# Substitutions in a minibinder against a DUF3107 protein

The target is a DUF3107 domain-containing protein from Actinomycetes.

Target sequence: MSENRPEKPALVLHLAAGGEPLLFALPADAAADLGTRLTQLVKNNAVETITTREGSTVAINFAHVAVAYLDDLNRKGKVFGLH

Starting binder sequence: SPPRPLSAAEIERLFRIAFPGASRRDTRGFVEFIDRARRLSPRDRERAVRREARRLRRGLPGGDAERLIQFMETVAVRAAAQ

This is the structural model for those sequences.
Amino acid sequence: MSENRPEKPALVLHLAAGGEPLLFALPADAAADLGTRLTQLVKNNAVETITTREGSTVAINFAHVAVAYLDDLNRKGKVFGLH
Amino acid sequence: SPPRPLSAAEIERLFRIAFPGASRRDTRGFVEFIDRARRLSPRDRERAVRREARRLRRGLPGGDAERLIQFMETVAVRAAAQ
């Protein structure tokens, strides 16, 4: 068990229209930067391009996003209240 | 095309998806909190969200304060009129 918690950061998006959440694996540097900006991106209905850990480019229109947060893919099942 | 404000039912559903172990009492408290918070200025809302996140984190094992704050702030923005 590592002392460093977010080893495999991912952006989690819940869309306003519903459906399954979208997950995008991110490089650690990109995740840290994006995390500081998420609320403003949602507030401003921004269109933001991200580069995934695998190198893919994804354009996100935050006007369609109800909830955004970063999670650690290694922490599956440890979202609030689990266990 | 700006989104319409989230309804109380939508907020509850999102909370249950993100926090599946939360009690019914905590879920109702969250929905009521968002209903109050959406009437605040953006700065007052930010402060209120951080305070509420600390309260909720105490009742939820393994939570990350930053992740909880991100969730709560983005929901609150979508619940408020822009």

The structures and outcomes described here are all predictions, with no binding measurements behind them.

## 1. S7T

S7T ranks about the same as the starting design, which remains the baseline. Binder position 7 lies in a loop, where neither serine nor the slightly larger threonine keeps in contact with the target.

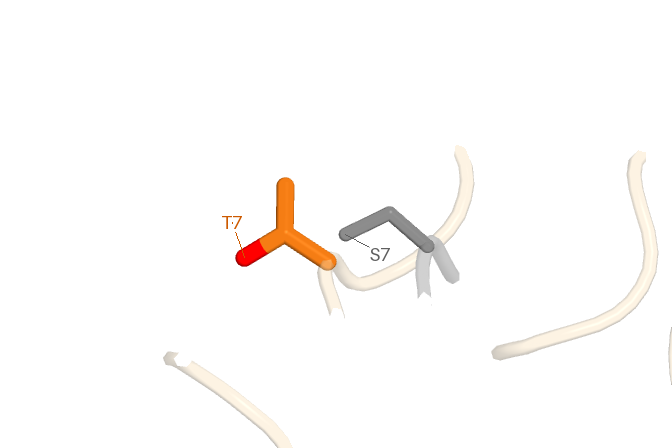
S7T, with the old side chain gray and the new one orange; target residues, blue in these close-ups, are too distant to appear here. Only one of the repeated predictions is pictured each time, with dashes for its possible hydrogen bonds; the text follows the consensus of the predictions, so the two can differ.

## 2. R78L

R78L ranks far worse and is dropped. In the baseline, Arg78 on binder helix 4 hydrogen-bonds to the backbone of target Val42, Phe62 and Val65, and also to Asn45, while resting against Val42 and Ala66.

Arginine's guanidinium group can donate hydrogen bonds in several directions, which suits a cluster of backbone carbonyls. Leucine's side chain donates none, and the variant cannot be placed on the target with confidence. Losing that network is the likely cause.

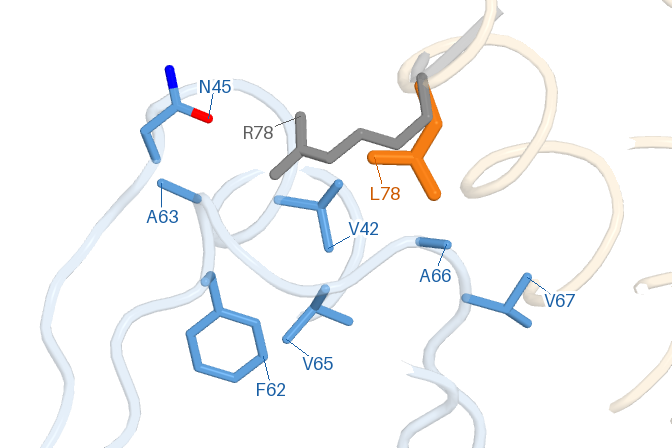
R78L, with the variant laid onto the earlier pose, near target Val42, Asn45, Phe62 and Val65.

## 3. R67H

The calculation disfavors R67H, so Arg67 stays. This helix 4 arginine lies against target Tyr69, Leu70 and Asp71 and forms a salt bridge with Asp71, although it also sits near the positive charge of target Arg75.

Histidine, shorter and mostly neutral, still touches Tyr69 and Asp71 but loses the salt bridge and the Leu70 contact. Those losses probably outweigh a new contact between binder Ile17 and target Pro21.

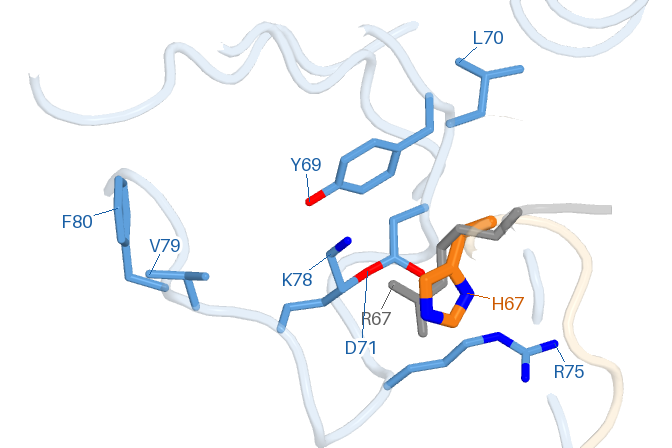
R67H beside target Tyr69, Leu70, Asp71 and Arg75.

## 4. G62P

G62P ranks far better and becomes the baseline. Neither residue at this helix 4 position has a lasting contact with the target, and binder Thr74 even loses its contact with target Val67, so the contacts do not explain the gain.

One possibility is stiffening. Glycine allows many backbone conformations, whereas proline allows few and often fits well near the start of a helix.

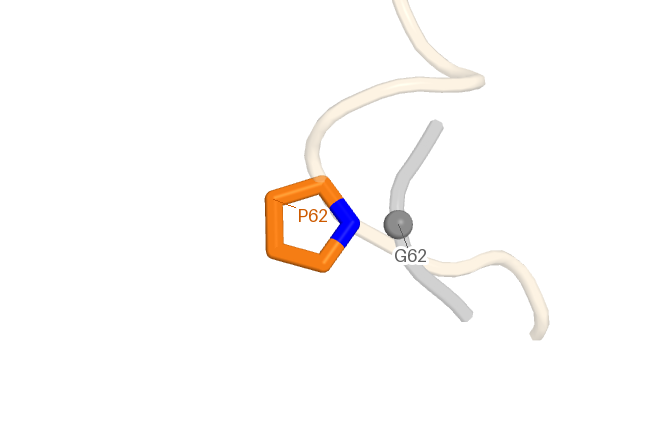
G62P, with the old binder laid onto the new pose and no target residue near enough to draw.

## 5. A18Q+Q70T

Together, A18Q+Q70T are expected to hurt greatly, and neither is kept. Binder Ala18, on helix 1, sits against target Tyr69. Binder Gln70, on helix 4, touches that same tyrosine and target Leu38, and hydrogen-bonds to the backbone of target Leu70.

The variant has no reliable predicted placement. A glutamine at 18 may crowd the tyrosine, or the short, branched threonine may fit helix 4 poorly, but this step cannot separate the two effects.

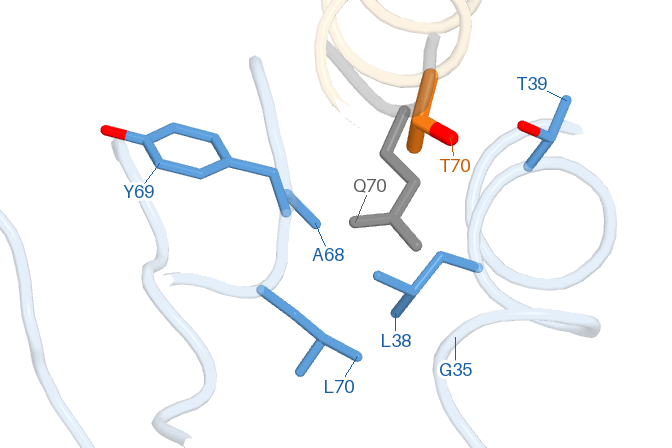
Q70T with target Gly35, Leu38, Tyr69 and Leu70.

## 6. I17K+E66R

The calculation favors I17K+E66R, and both enter the baseline. On binder helix 1, Lys17 preserves isoleucine's contact with target His14 and adds a hydrogen bond to the backbone of target Gly19, in a loop. Lysine can do both because its hydrocarbon stem ends in a donor group.

Binder position 66, on helix 4, reverses its charge without showing a stable contact on either side of this comparison. Either substitution, or both, could account for the gain.

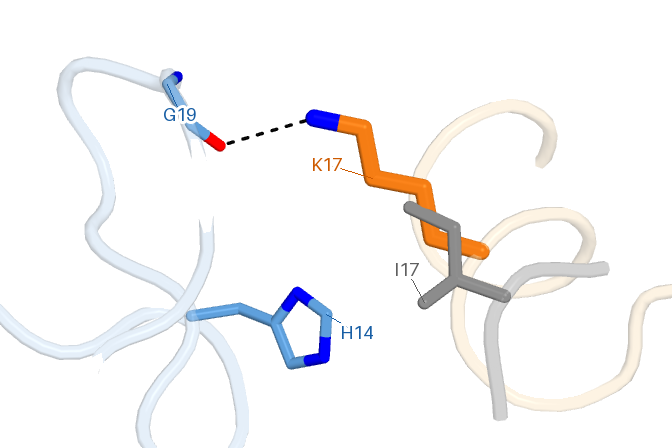
I17K beside target His14 and Gly19.

## 7. S7T

On the updated baseline, S7T again leaves the ranking essentially unchanged, and Ser7 is retained. This binder loop position still does not engage the target with either side chain.

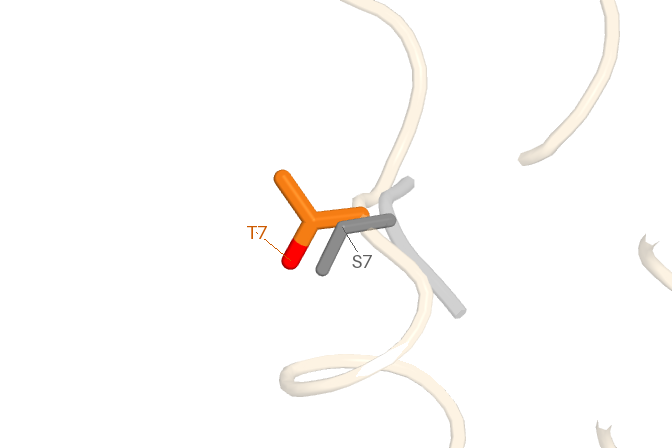
S7T, with no target residue within drawing range.

## 8. V75A

V75A is expected to help and is carried forward. Val75 on binder helix 4 rests against Val67 on a target strand, whereas alanine only grazes it. Binder Lys17 also loses its contact with target His14.

Reduced contact does not itself explain an improvement. Alanine suits a helix better than the branched valine does, and its smaller size may let the helix settle more comfortably against the strand.

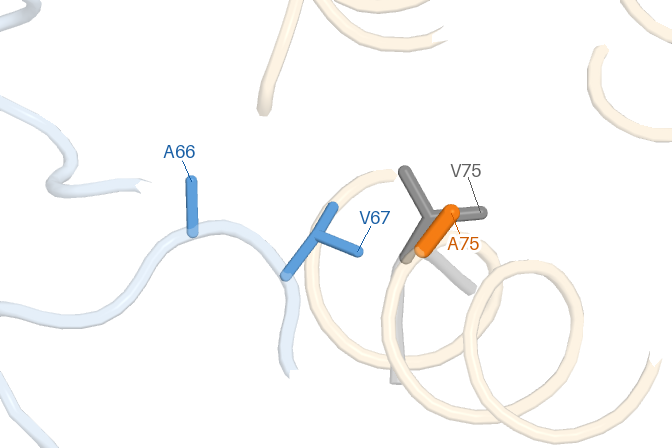
V75A opposite target Ala66 and Val67.

## 9. R78F

R78F is strongly disfavored by the calculation and is discarded. Phenylalanine lies against target Ala16, Val65 and Ala66, but its ring replaces none of arginine's hydrogen bonds. The binder shifts, bringing its Thr74 against target Leu38 and Val67. Nonpolar contact appears to be a poor exchange for the polar network at this site.

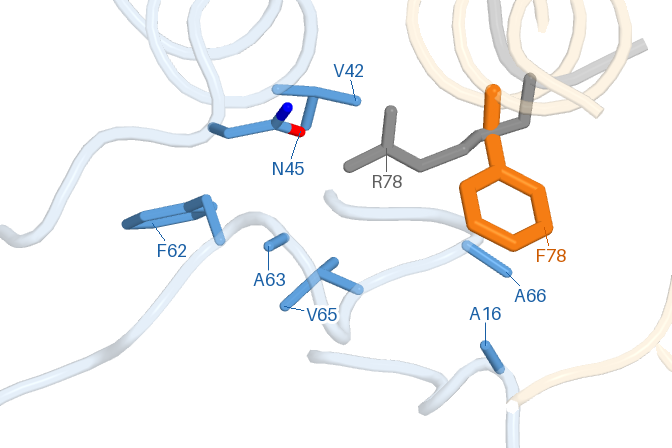
R78F among target Ala16, Val42, Asn45, Phe62, Val65 and Ala66.

## 10. Q82S

Q82S makes no appreciable difference, and the baseline stands. The binder's terminal Gln82 only brushes target Lys43, and serine has no persistent contact, so there is probably little to lose. Binder Thr74 regains its contact with target Val67 without evident benefit.

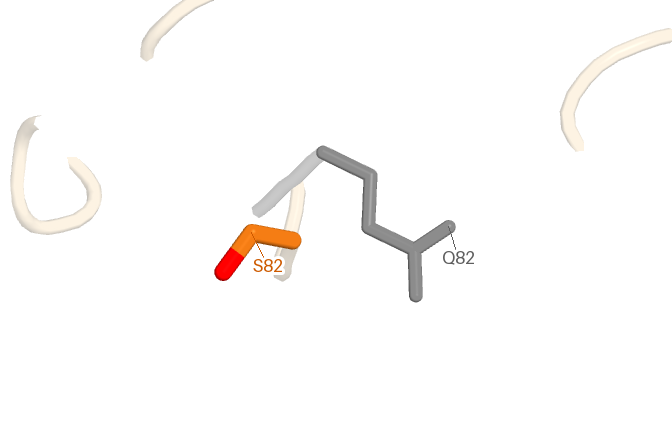
Q82S, with no target residue close enough to show.

## 11. Q70L

With Q70L the design ranks about level with the baseline, which keeps Gln70. That glutamine hydrogen-bonds to the backbone of target Gly35 and Leu70 and touches target Tyr69. The new leucine gives up the hydrogen bonds and nestles against target Leu38, Tyr69 and Leu70. Elsewhere, binder Leu14 meets target Val67, and binder Phe15 and Asp26 meet target Phe80.

Here, unlike at position 78, added packing seems able to offset lost hydrogen bonds.

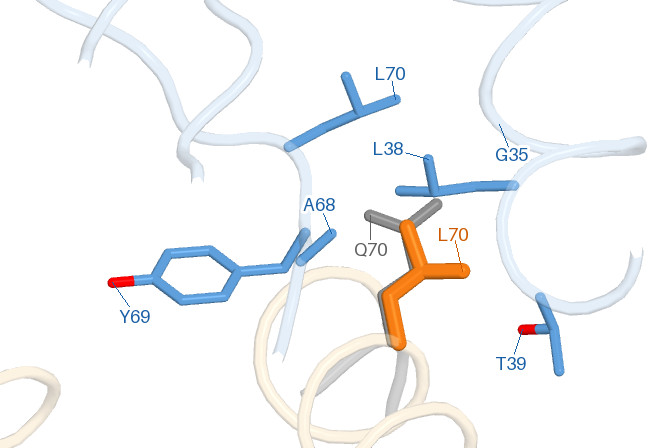
Q70L with target Gly35, Leu38, Tyr69 and Leu70.

## 12. D64Y+R78H

D64Y+R78H ranks far worse, and both substitutions are set aside. On binder helix 4, Asp64 hardly reaches target Arg75, while Tyr64 contacts target Arg75, Lys78 and Val79 and hydrogen-bonds to the Lys78 backbone. Binder His78, however, retains only the contact with target Ala66.

The binder also moves. Its Pro20 meets target Val79, and its Thr74 meets target Leu38 and Val67. Its Lys17 loses the bond to target Gly19, and its Arg67 no longer rests on target Asp71. Given steps 2 and 9, removing Arg78 is the likelier cause, though the tyrosine's own effect is unknown.

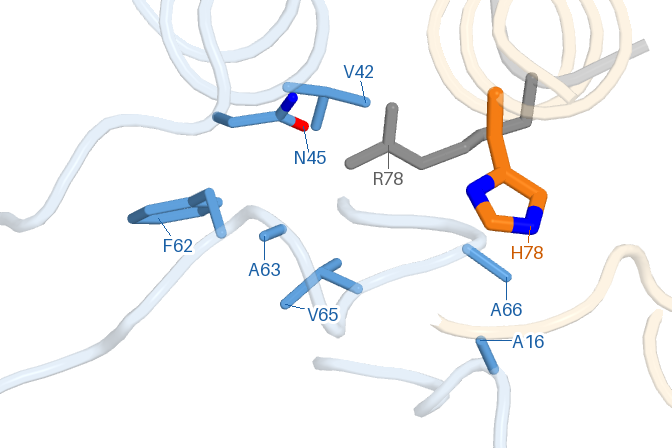
R78H near target Val42, Asn45, Phe62, Val65 and Ala66.

## 13. S1N+E73Y

The pair S1N+E73Y is expected to hurt and is not adopted. Binder position 1, in a loop, holds no regular contact before or after. On helix 4, Glu73 both touches and hydrogen-bonds to Thr39 on a target helix, whereas tyrosine only touches it.

A carboxylate is a good acceptor for threonine's hydroxyl, so the lost bond is a plausible cause, although S1N cannot be excluded.

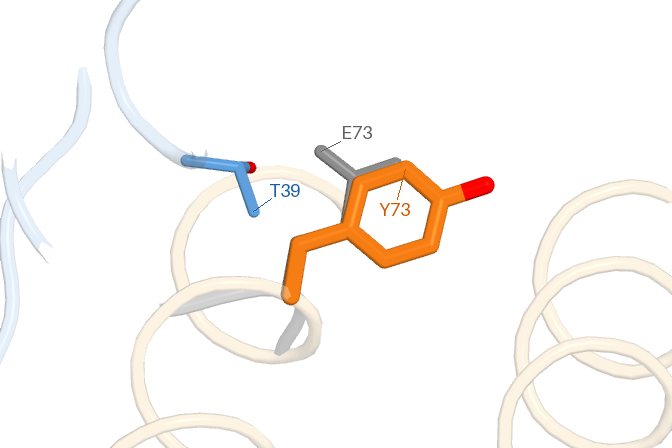
E73Y beside target Thr39.

## 14. R78V

The calculation heavily disfavors R78V, and Arg78 stays. Valine reaches only target Ala66. Binder Lys17 gains a salt bridge with target Glu20, and binder Thr74 gains packing against target Ala68, but these do not rescue the design. Like the other replacements at 78, valine presumably lacks the reach and donor groups that the site calls for.

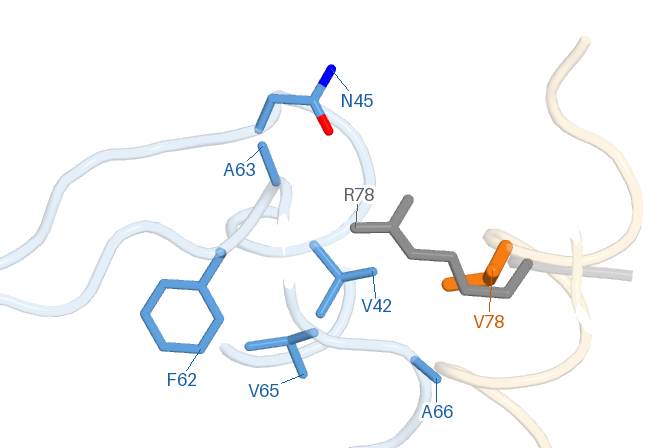
R78V with target Val42, Asn45, Phe62, Val65 and Ala66.

## 15. L60K

L60K is roughly neutral and is not carried forward. Replacing a hydrophobic side chain with a charged one is a large chemical change, but neither makes sustained contact with the target from this binder loop.

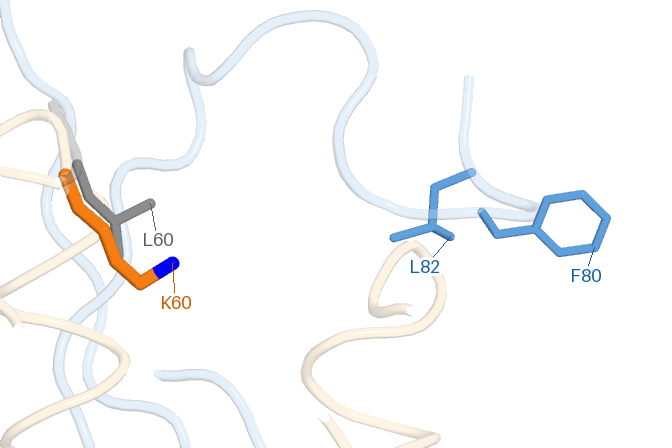
L60K with target Phe80 and Leu82.

## 16. D26L+V77W

D26L+V77W ranks worse, leaving the baseline as it is. On binder helix 2, Leu26 reaches target Phe80 and Leu82, where aspartate has no firm contact. Binder Leu68 also meets Phe80, and binder Asp64 hydrogen-bonds to the backbone of target Gly81.

On helix 4, Val77 fits against target Val42 and Lys43, but tryptophan keeps only Lys43. The large ring may fit poorly against the target helix, though neither substitution is tested alone.

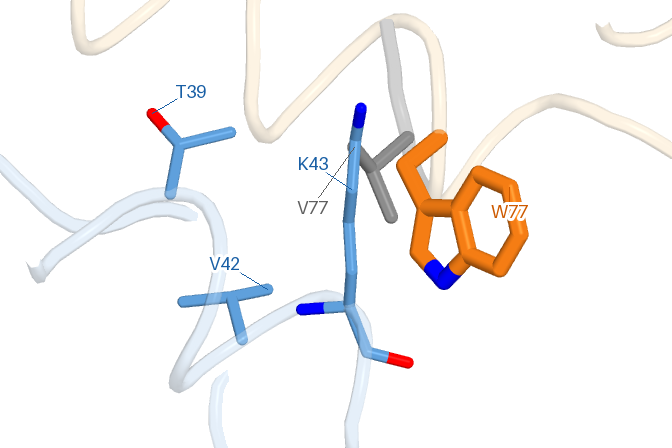
V77W opposite target Thr39, Val42 and Lys43.

## 17. R55F

R55F ranks much like the baseline and is not retained. Position 55 lies on binder helix 3, and neither side chain contacts the target consistently.

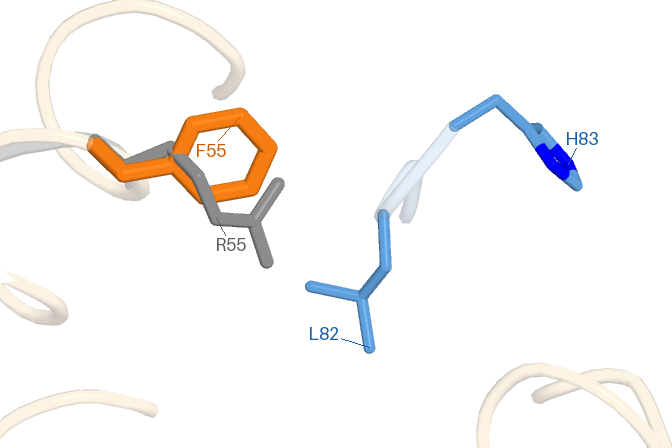
R55F with target Leu82 and His83.

## The resulting design and what the target wants

The best design carries I17K+G62P+E66R+V75A. It ranks far better than the start, and its interface is predicted with confidence.

Final binder sequence: SPPRPLSAAEIERLFRKAFPGASRRDTRGFVEFIDRARRLSPRDRERAVRREARRLRRGLPPGDARRLIQFMETAAVRAAAQ

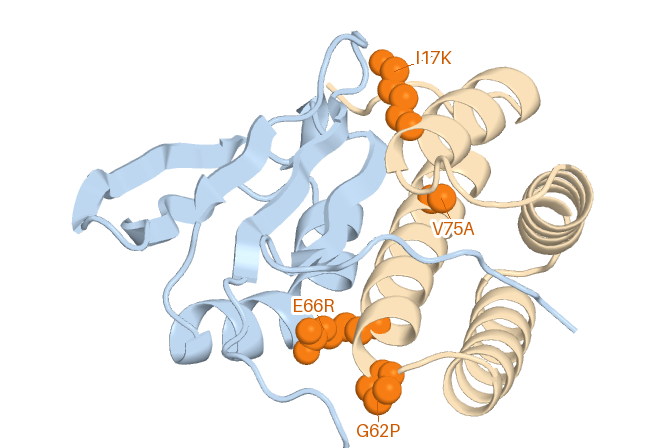
The whole final complex, with the target pale blue, the binder pale orange and side chains that differ from the start as orange spheres.

The predictions favor an interface carried by binder helix 4, above all by arginine at 78, which hydrogen-bonds to the target backbone and Asn45. They also favor arginine at 67, paired with target Asp71. Paired substitutions suggest, less firmly, keeping an acceptor such as glutamate at 73, a compact hydrophobic residue at 77 and a small residue at 18. Position 70 accepts glutamine or leucine.

Binder Phe71 covers target Val67 and Tyr69, and binder Thr74 bonds to the backbone of target Ala68. Binder Leu6 and Leu14 touch target Ala66 and His14, respectively. None of these four positions is varied, so their preferences remain untested.

Around this core, the calculation favors proline at 62 and alanine at 75, possibly for their effects on the helix. It also favors Lys17 together with Arg66. In the final model, the lysine bonds to the backbone of target Gly19 and the arginine forms a salt bridge with target Glu7.

The predictions argue most strongly against replacing Arg78, and also against giving up the Arg67 salt bridge. Large aromatic residues at 73 or 77 are suspect, and extra peripheral contacts do not appear to make up for a disrupted core.